# Exploring a minibinder for the protease Prp

The target is the ribosomal processing cysteine protease Prp from a Spirochaetales bacterium.

Target sequence: MQGYRVIRVRASLAGNGCLQALEATGHAFRVASGYSPVCAAVTAFLRTAGELLGAEKELEVRVSAPEEGSFAMRVGEVPSHRVCRIQGITDFLLFGIQRLAEDAPEEVSFIFKEGE

Starting binder sequence: MDFDFEKALEKTKKELLKKFKERGGSEEDLKEISDRIRELFSRQRESFEKNGDFFYFFGFRKR

Folding the sequences together gives this model.
């Protein structure tokens, strides 16, 4: 019963539905005593999205993951001809995290905010 | 509780496909993104299974 912690993911979107910022923090209670499949899945979605966005030459992306249990990503303005593509990458990430939060609410909490 | 990486990925890809088409996105972009997602996600899963690199959760090291 004790030692339980929740991974918290907070994301904000620009008005056009493209990811603007994302922060993830926390420790699954199993991290200290072993491998957590849910935590690994969150990491896979974050890393995949970060690499997809970072490969976009016309997009400024800053990713910060200085230590275990901490991740932040900020995405610059998206050129109009790239919006659909970045919306797709955003949807992949957010759908994945939201599903994890629905399937494992005791391990993942997802807060979604509309950006400006 | 057992978590199924493949099932989660496939469900997420189905939702992506539906939404991307609704937005009028090109089939070329969808294919590229979908193929890249599968490649990257599988690579990450293999890393966890083979290396047990537990200490890199969230705290990605720069290469």
């Amino acid at each position: 019963m004790q030692g339980y912690r929740v991974i918290r993911v907070r994301a904000s979107l620009a008005g056009n539905g493209c990811l603007q910022a994302l922060e993830a923090t926390g420790h699954a209670f199993r991290v200290a005593s072993g491998y957590s499949p849910v935590c690994a899945a969150v990491t896979a979605f974050l890393r995949t999205a970060g690499e997809l966005l970072g490969a976009e030459k016309e997009l400024e992306v800053r990713v910060s993951a200085p230590e275990e249990g901490s991740f932040a990503m900020r995405v610059g303005e998206v050129p109009s001809h790239r919006v659909c593509r970045i919306q797709g990458i955003t949807d992949f990430l957010l759908f994945g995290i939201q599903r994890l939060a629905e399937d494992a609410p005791e391990e993942v909490s997802f807060i979604f905010k509309e950006g400006e | 509780m057992d978590f199924d990486f493949e099932k989660a990925l496939e469900k997420t890809k189905k939702e992506l496909l539906k939404k991307f088409k609704e937005r009028g996105g090109s089939e070329e972009d969808l294919k590229e993104i979908s193929d890249r997602i599968r490649e990257l996600f599988s690579r990450q899963r293999e890393s966890f299974e083979k290396n047990g690199d537990f200490f890199y959760f969230f705290g990605f090291r720069k290469r």

All structures and binding effects here are computer predictions, not measurements.

## Mutant 1

Q: Imagine a binder that differs from the start only by Phe20 to Arg, Arg23 to Gln, Phe41 to Leu and Phe57 to Pro. How would its affinity compare?

A: Predicted affinity is lower, so the start remains the working design. The mutant cannot be placed reliably on the target. It gives up three aromatic rings at the interface and the charge that pairs with target Asp91, and any of these losses could matter.

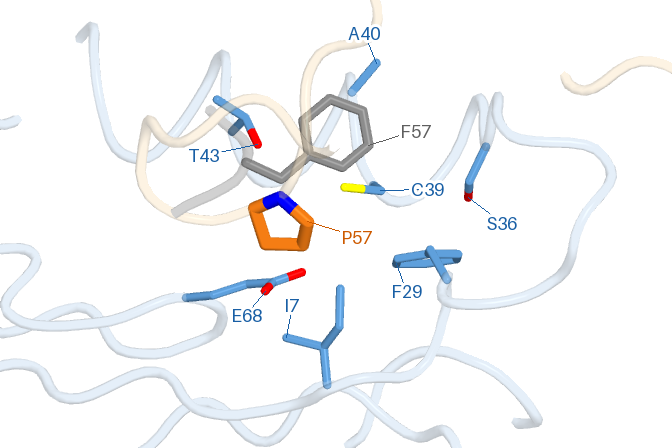
Phe57 to Pro near target Cys39 and Ala40, with the old side chain gray, the new one orange and target residues blue. Here and below, any dashes link polar atoms that lie close in one sampled model; the discussion ignores those that don't recur across predictions.

## Mutant 2

Q: Do Lys11 to Gln and Phe60 to Trp improve binding?

A: No, predicted binding stays about the same, and neither is kept. Gln11 replaces a like-charge encounter with a hydrogen bond to target Arg99, while the ring at 60 moves from target Ala65 and Phe71 to Val63. The effects may be small, or may cancel.

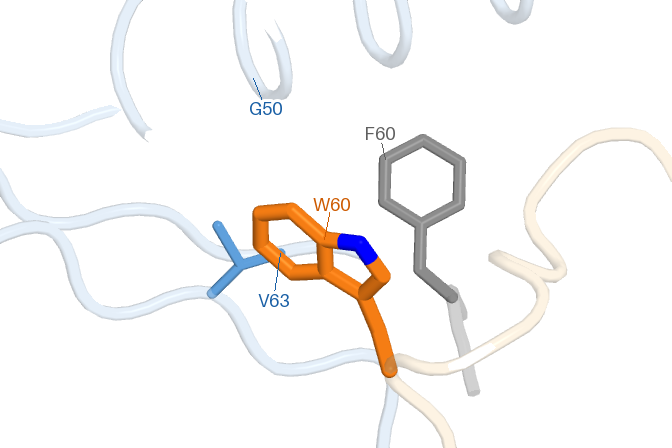
Phe60 to Trp beside target Gly50 and Val63, with the old binder overlaid on the new pose.

## Mutant 3

Q: With Phe5 to Leu and Phe57 to Ser, would the complex be more or less stable?

A: About equally stable, by prediction, so the working design stands. Leu5 still touches target Ala41, while Ser57 leaves target Cys39 and Ala40 for Glu68. Neither ring seems essential at this stage.

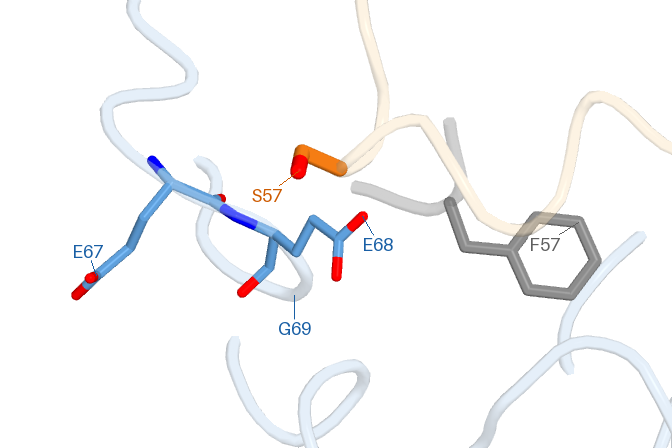
Phe57 to Ser near target Glu67, Glu68 and Gly69, with the old binder overlaid.

## Mutant 4

Q: Would a mutant with Leu16 to Val and Phe58 to Ala beat the working design?

A: Probably not; they are predicted to be even, and both replacements are dropped. Leu16 touches target Gly88, whereas the shorter Val16 meets target Asp91, Phe92 and Phe95. Ala58 abandons a broad, mostly hydrophobic patch, but binder Phe57 takes over target Leu46 and Phe71, which may compensate.

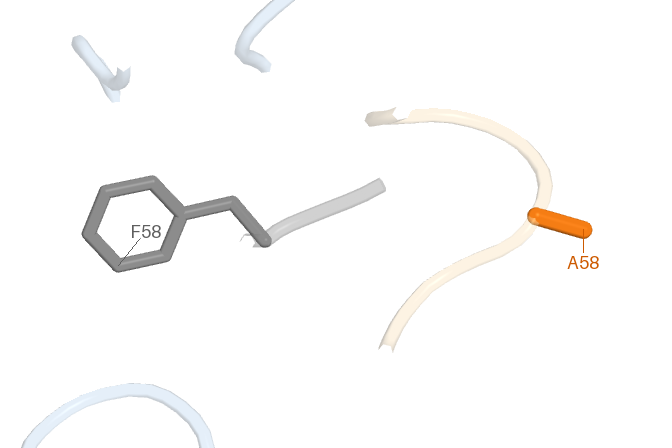
Phe58 to Ala, with no target residue close enough to draw.

## Mutant 5

Q: What is the verdict on Leu16 to Ala and Asp53 to Asn?

A: Favourable: predicted binding improves, and this becomes the working design. The binder shifts, Ala16 trades target Gly88 for Asp91, Phe92 and Phe95, and binder Leu9 reaches target Phe92. Position 53 has no lasting contact in either form. A small residue at 16 may let the first helix settle, but Val16 reaches the same partners without a net gain, so removing the charge at 53 may also count.

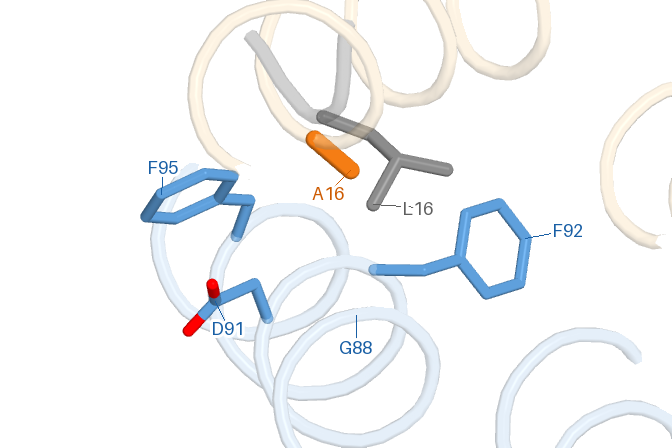
Leu16 to Ala among target Gly88, Asp91, Phe92 and Phe95.

## Mutant 6

Q: Do Tyr56 to Glu and Phe58 to Leu weaken or strengthen the association?

A: They are predicted to weaken it and are discarded. In a shifted pose, Leu58 retains target Phe71 and adds Thr43, Leu46 and Arg47, so more contact is no guarantee of improvement. Tyr56 only grazes target Thr43 and Glu68, and Glu56 holds nothing; repulsion from that target glutamate is one possible cost.

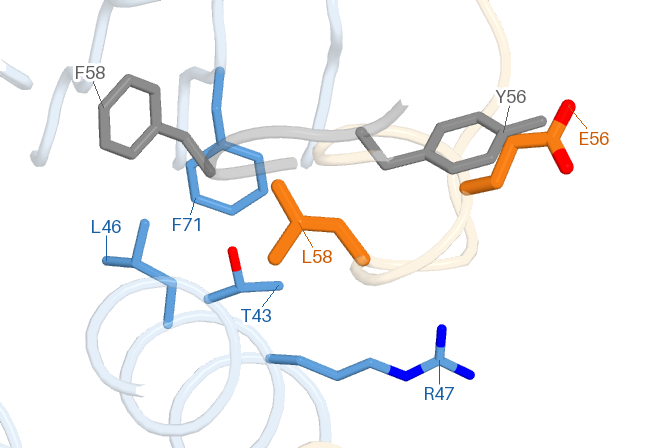
Phe58 to Leu and Tyr56 to Glu, with target Thr43, Leu46, Arg47 and Phe71.

## Mutant 7

Q: Picture the working design with Lys19 to His and Phe41 to Met. How would affinity compare?

A: Predicted affinity is far lower, and neither is kept. No trustworthy pose emerges. In the working design, Lys19 forms a salt bridge with target Asp91, and Phe41 rests on target Ala44 and Phe45. A mostly neutral histidine and a flexible methionine may fill these roles poorly.

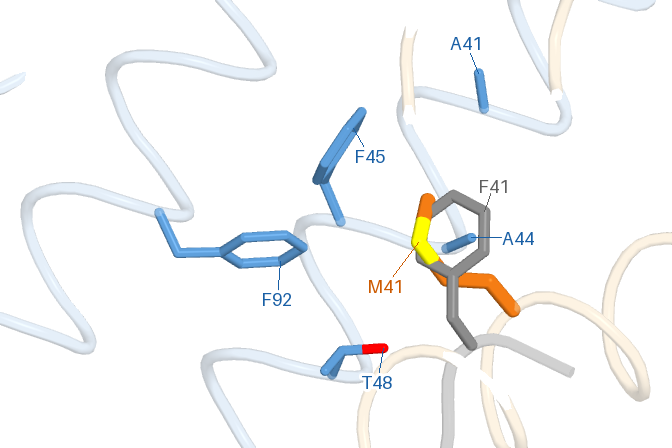
Phe41 to Met near target Ala41, Ala44 and Phe45.

## Mutant 8

Q: Do Glu15 to Lys and Phe54 to Lys make the binder bind better?

A: Yes, predicted binding goes up, and both are carried forward. The contacts do not readily explain why. Lys15 stays against target Phe95 but forfeits the salt bridge to target Arg99, and position 54 only brushes target Gly34 either way. Elsewhere, binder Phe57 gains contact with target Ile7.

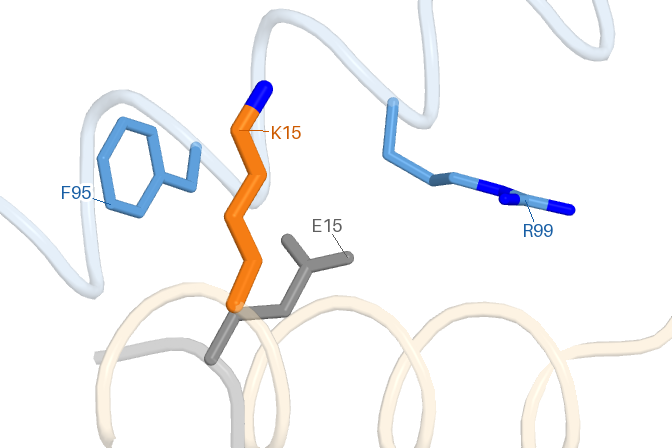
Glu15 to Lys beside target Phe95 and Arg99.

## Mutant 9

Q: If Phe41 to Tyr and Arg61 to Phe go in, is the complex more or less stable?

A: Its modelled stability is about equal, so the working design is unchanged. Tyr41 still covers target Ala40 and Ala41, though no longer Pro37, suggesting that either ring serves. Position 61, in the binder's tail, stays unengaged.

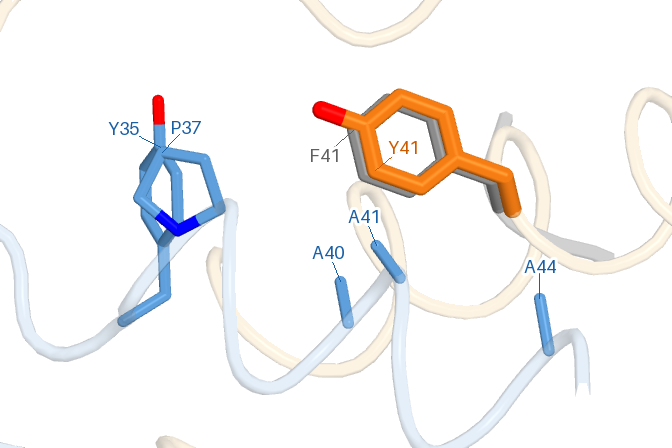
Phe41 to Tyr near target Pro37, Ala40 and Ala41.

## Mutant 10

Q: Would a binder with Leu9 to Tyr, Arg23 to Trp, Ile33 to Phe and Tyr56 to Leu outdo the working design?

A: Probably not; it is predicted to fall far short and is set aside. Without a dependable pose, only the old contacts offer clues. Leu9 and Ile33 both touch target Phe92, where bigger rings may crowd, and tryptophan cannot reproduce the salt bridge from Arg23 to target Asp91.

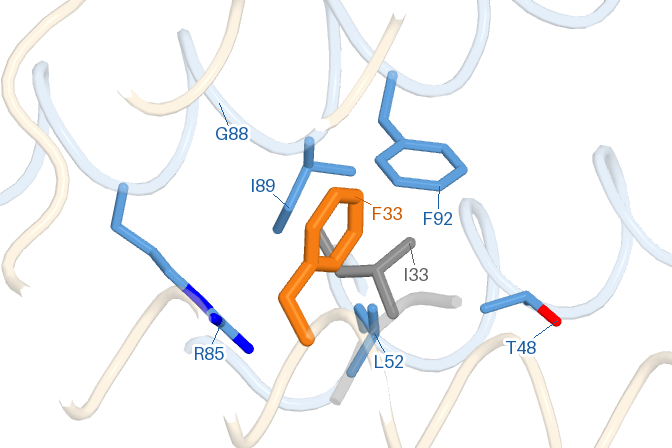
Ile33 to Phe laid onto the earlier pose, near target Leu52, Ile89 and Phe92.

## Mutant 11

Q: What is the verdict on Lys19 to Arg, Glu32 to Lys, Leu40 to Phe and Phe58 to Tyr?

A: Unfavourable, with much weaker predicted binding; none is kept. Reversing the charge at 32 removes a salt bridge to target Arg85. The pose shifts, and Tyr58 leaves target Thr43, Leu46, Arg47 and Phe71. These losses plausibly outweigh Arg19 pairing with target Asp91 and Phe40 reaching target Thr48 and Glu51.

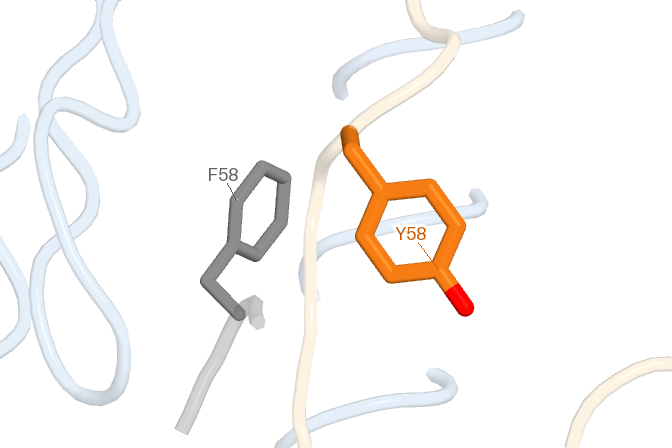
Phe58 to Tyr, with no target residue near enough to show.

## Mutant 12

Q: Do Gly25 to Leu, Leu40 to Asn, Phe41 to Tyr and Tyr56 to Thr weaken or strengthen the association?

A: They are predicted to strengthen it, and all enter the working design. In a shifted pose, Asn40 on the second helix keeps target Ala44 and Arg47 and adds hydrogen bonds to target Thr48 and Glu51, polar partners suited to an amide. Leu25, between the helices, newly touches target Cys84. Tyr41 stays on target Ala40 and Ala41, while Thr56 lets go of target Glu68. Asn40 and Leu25 are plausible contributors, but neither is tested alone.

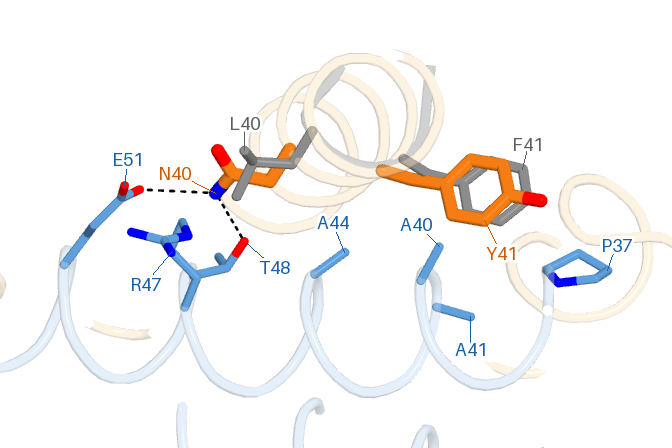
Phe41 to Tyr and Leu40 to Asn, with target Ala40, Ala41, Thr48 and Glu51.

## Mutant 13

Q: Imagine adding Arg23 to Lys, Arg36 to Leu, Glu49 to Lys and Lys54 to Asp. How would affinity compare?

A: Computed affinity is far lower, so the working design stays. Despite keeping its charge, Lys23 loses both the hydrogen bond to target Gln87 and the salt bridge to target Asp91. Leu36 touches target Thr48 and Leu52 but cannot pair with target Glu51. Binder positions 49 and 54 have no steady contacts, making the lost arginines the likelier cause.

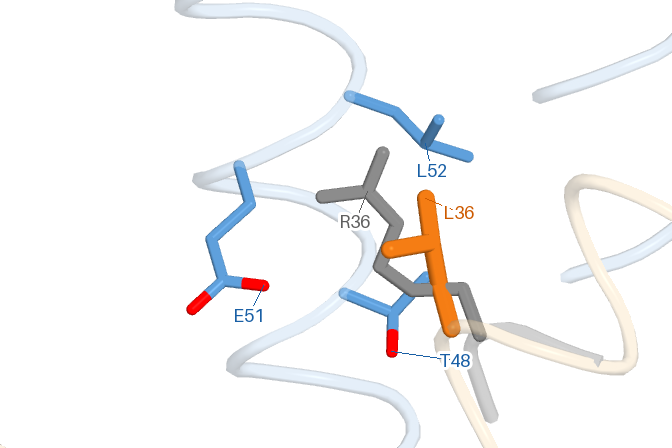
Arg36 to Leu beside target Thr48, Glu51 and Leu52.

## Mutant 14

Q: Do Ser34 to Ile and Asn53 to His improve binding?

A: No, predicted binding is roughly unchanged, and neither is adopted. Ile34 touches target Phe92, as serine already does. His53 gains a hydrogen bond to target Arg30, but a bond from a flexible loop may be worth little.

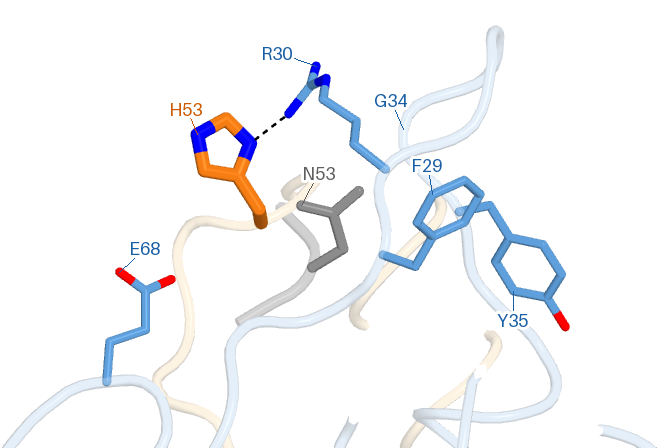
Asn53 to His near target Arg30 and Gly34.

## Mutant 15

Q: With Lys11 to Gln, Leu30 to Thr, Asn40 to Tyr and Phe57 to Gln, is the complex more or less stable?

A: Less stable, by prediction, and the mutant is dropped. Gln11 again bonds to target Arg99, but Thr30 loses target Phe92, and Tyr40 lacks the hydrogen bonds of Asn40. As the binder shifts, Gln57 leaves target Thr43, Leu46 and Phe71 for His27 and Glu68. Both polar and hydrophobic losses may contribute.

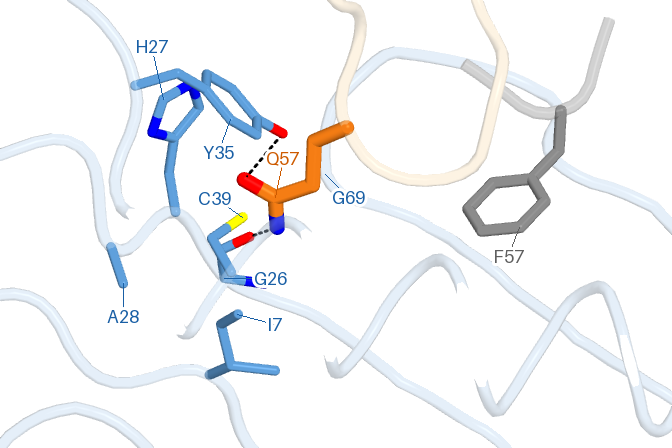
Phe57 to Gln near target His27, Tyr35 and Cys39, with the old binder overlaid.

## Mutant 16

Q: Would Ile37 to Val with Glu49 to Lys beat the working design?

A: Probably not; predicted binding is level, and neither is retained. Val37 preserves the contacts with target Phe45, Thr48 and Phe92 and adds Ala44, so a slightly smaller branched residue seems adequate. Lys49, like the glutamate it replaces, finds no steady partner.

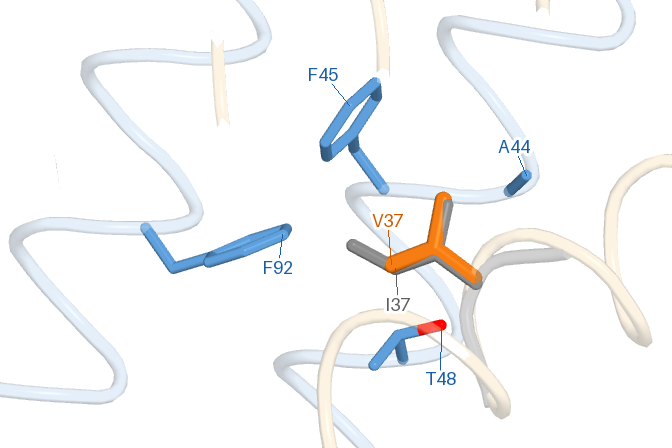
Ile37 to Val among target Ala44, Phe45, Thr48 and Phe92.

## Mutant 17

Q: What is the verdict on Lys15 to Arg, Ala16 to Gly, Leu30 to Phe and Phe58 to Leu?

A: Unfavourable: predicted binding weakens, and none is kept. Arg15 and Phe30 retain target Phe95 and Phe92 respectively, and Leu58 picks up target Glu68. Gly16 loses target Phe92 and only skims Phe95. Glycine also tends to destabilize helices, making it a reasonable but unproven suspect.

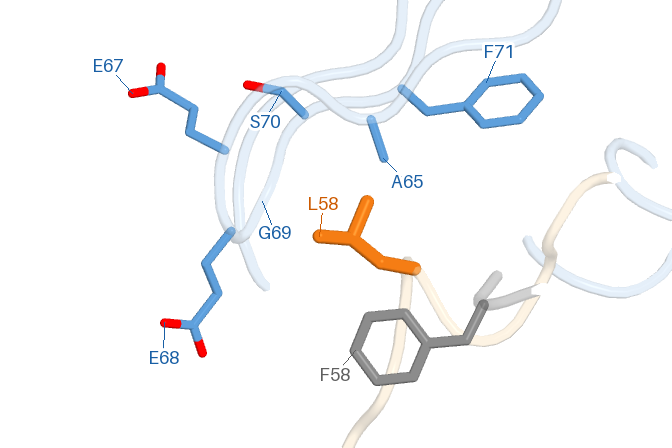
Phe58 to Leu near target Glu68 and Phe71, with the old binder overlaid.

## What this target wants from a binder

The best design is mutant 12, predicted to bind far better than the start. It carries Glu15 to Lys, Leu16 to Ala, Gly25 to Leu, Leu40 to Asn, Phe41 to Tyr, Asp53 to Asn, Phe54 to Lys and Tyr56 to Thr.

Final binder sequence: MDFDFEKALEKTKKKALKKFKERGLSEEDLKEISDRIRENYSRQRESFEKNGNKFTFFGFRKR

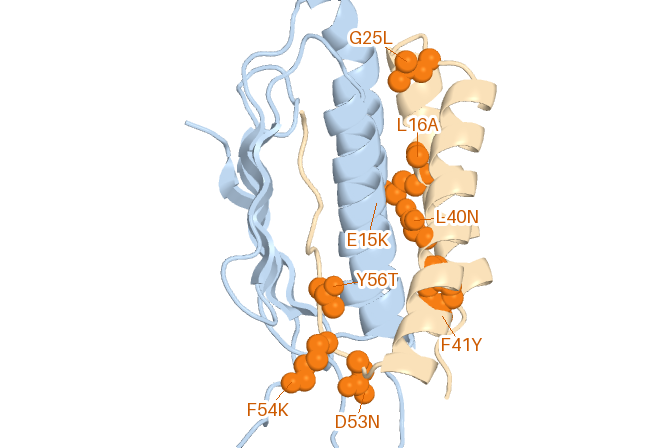
The final complex, with the target pale blue, the binder pale orange and changed side chains as orange spheres.

The predictions favor two helices covering the hydrophobic surface around target Phe92 and Phe95. The binder supplies Leu9, Thr12, Leu30, Ile33, a small alanine at 16, and isoleucine or valine at 37. Further along, phenylalanine or tyrosine at binder position 41 covers target Ala40 and Ala41, and binder Phe57 meets target Leu46 and Phe71, although the tail's contacts vary between poses.

Around this core, they favor matched polar partners: binder Arg23 with target Gln87 and Asp91, binder Asp29 and Glu32 with target Arg85, and binder Arg36 and Asn40 with target Thr48 and Glu51.

Because the replacements come in groups, individual warnings are inferences. In the binder, the predictions argue against replacing Arg23 or Arg36, reversing the charge at 32, putting rings at 9 and 33, removing the ring at 41, or trimming position 16 to glycine.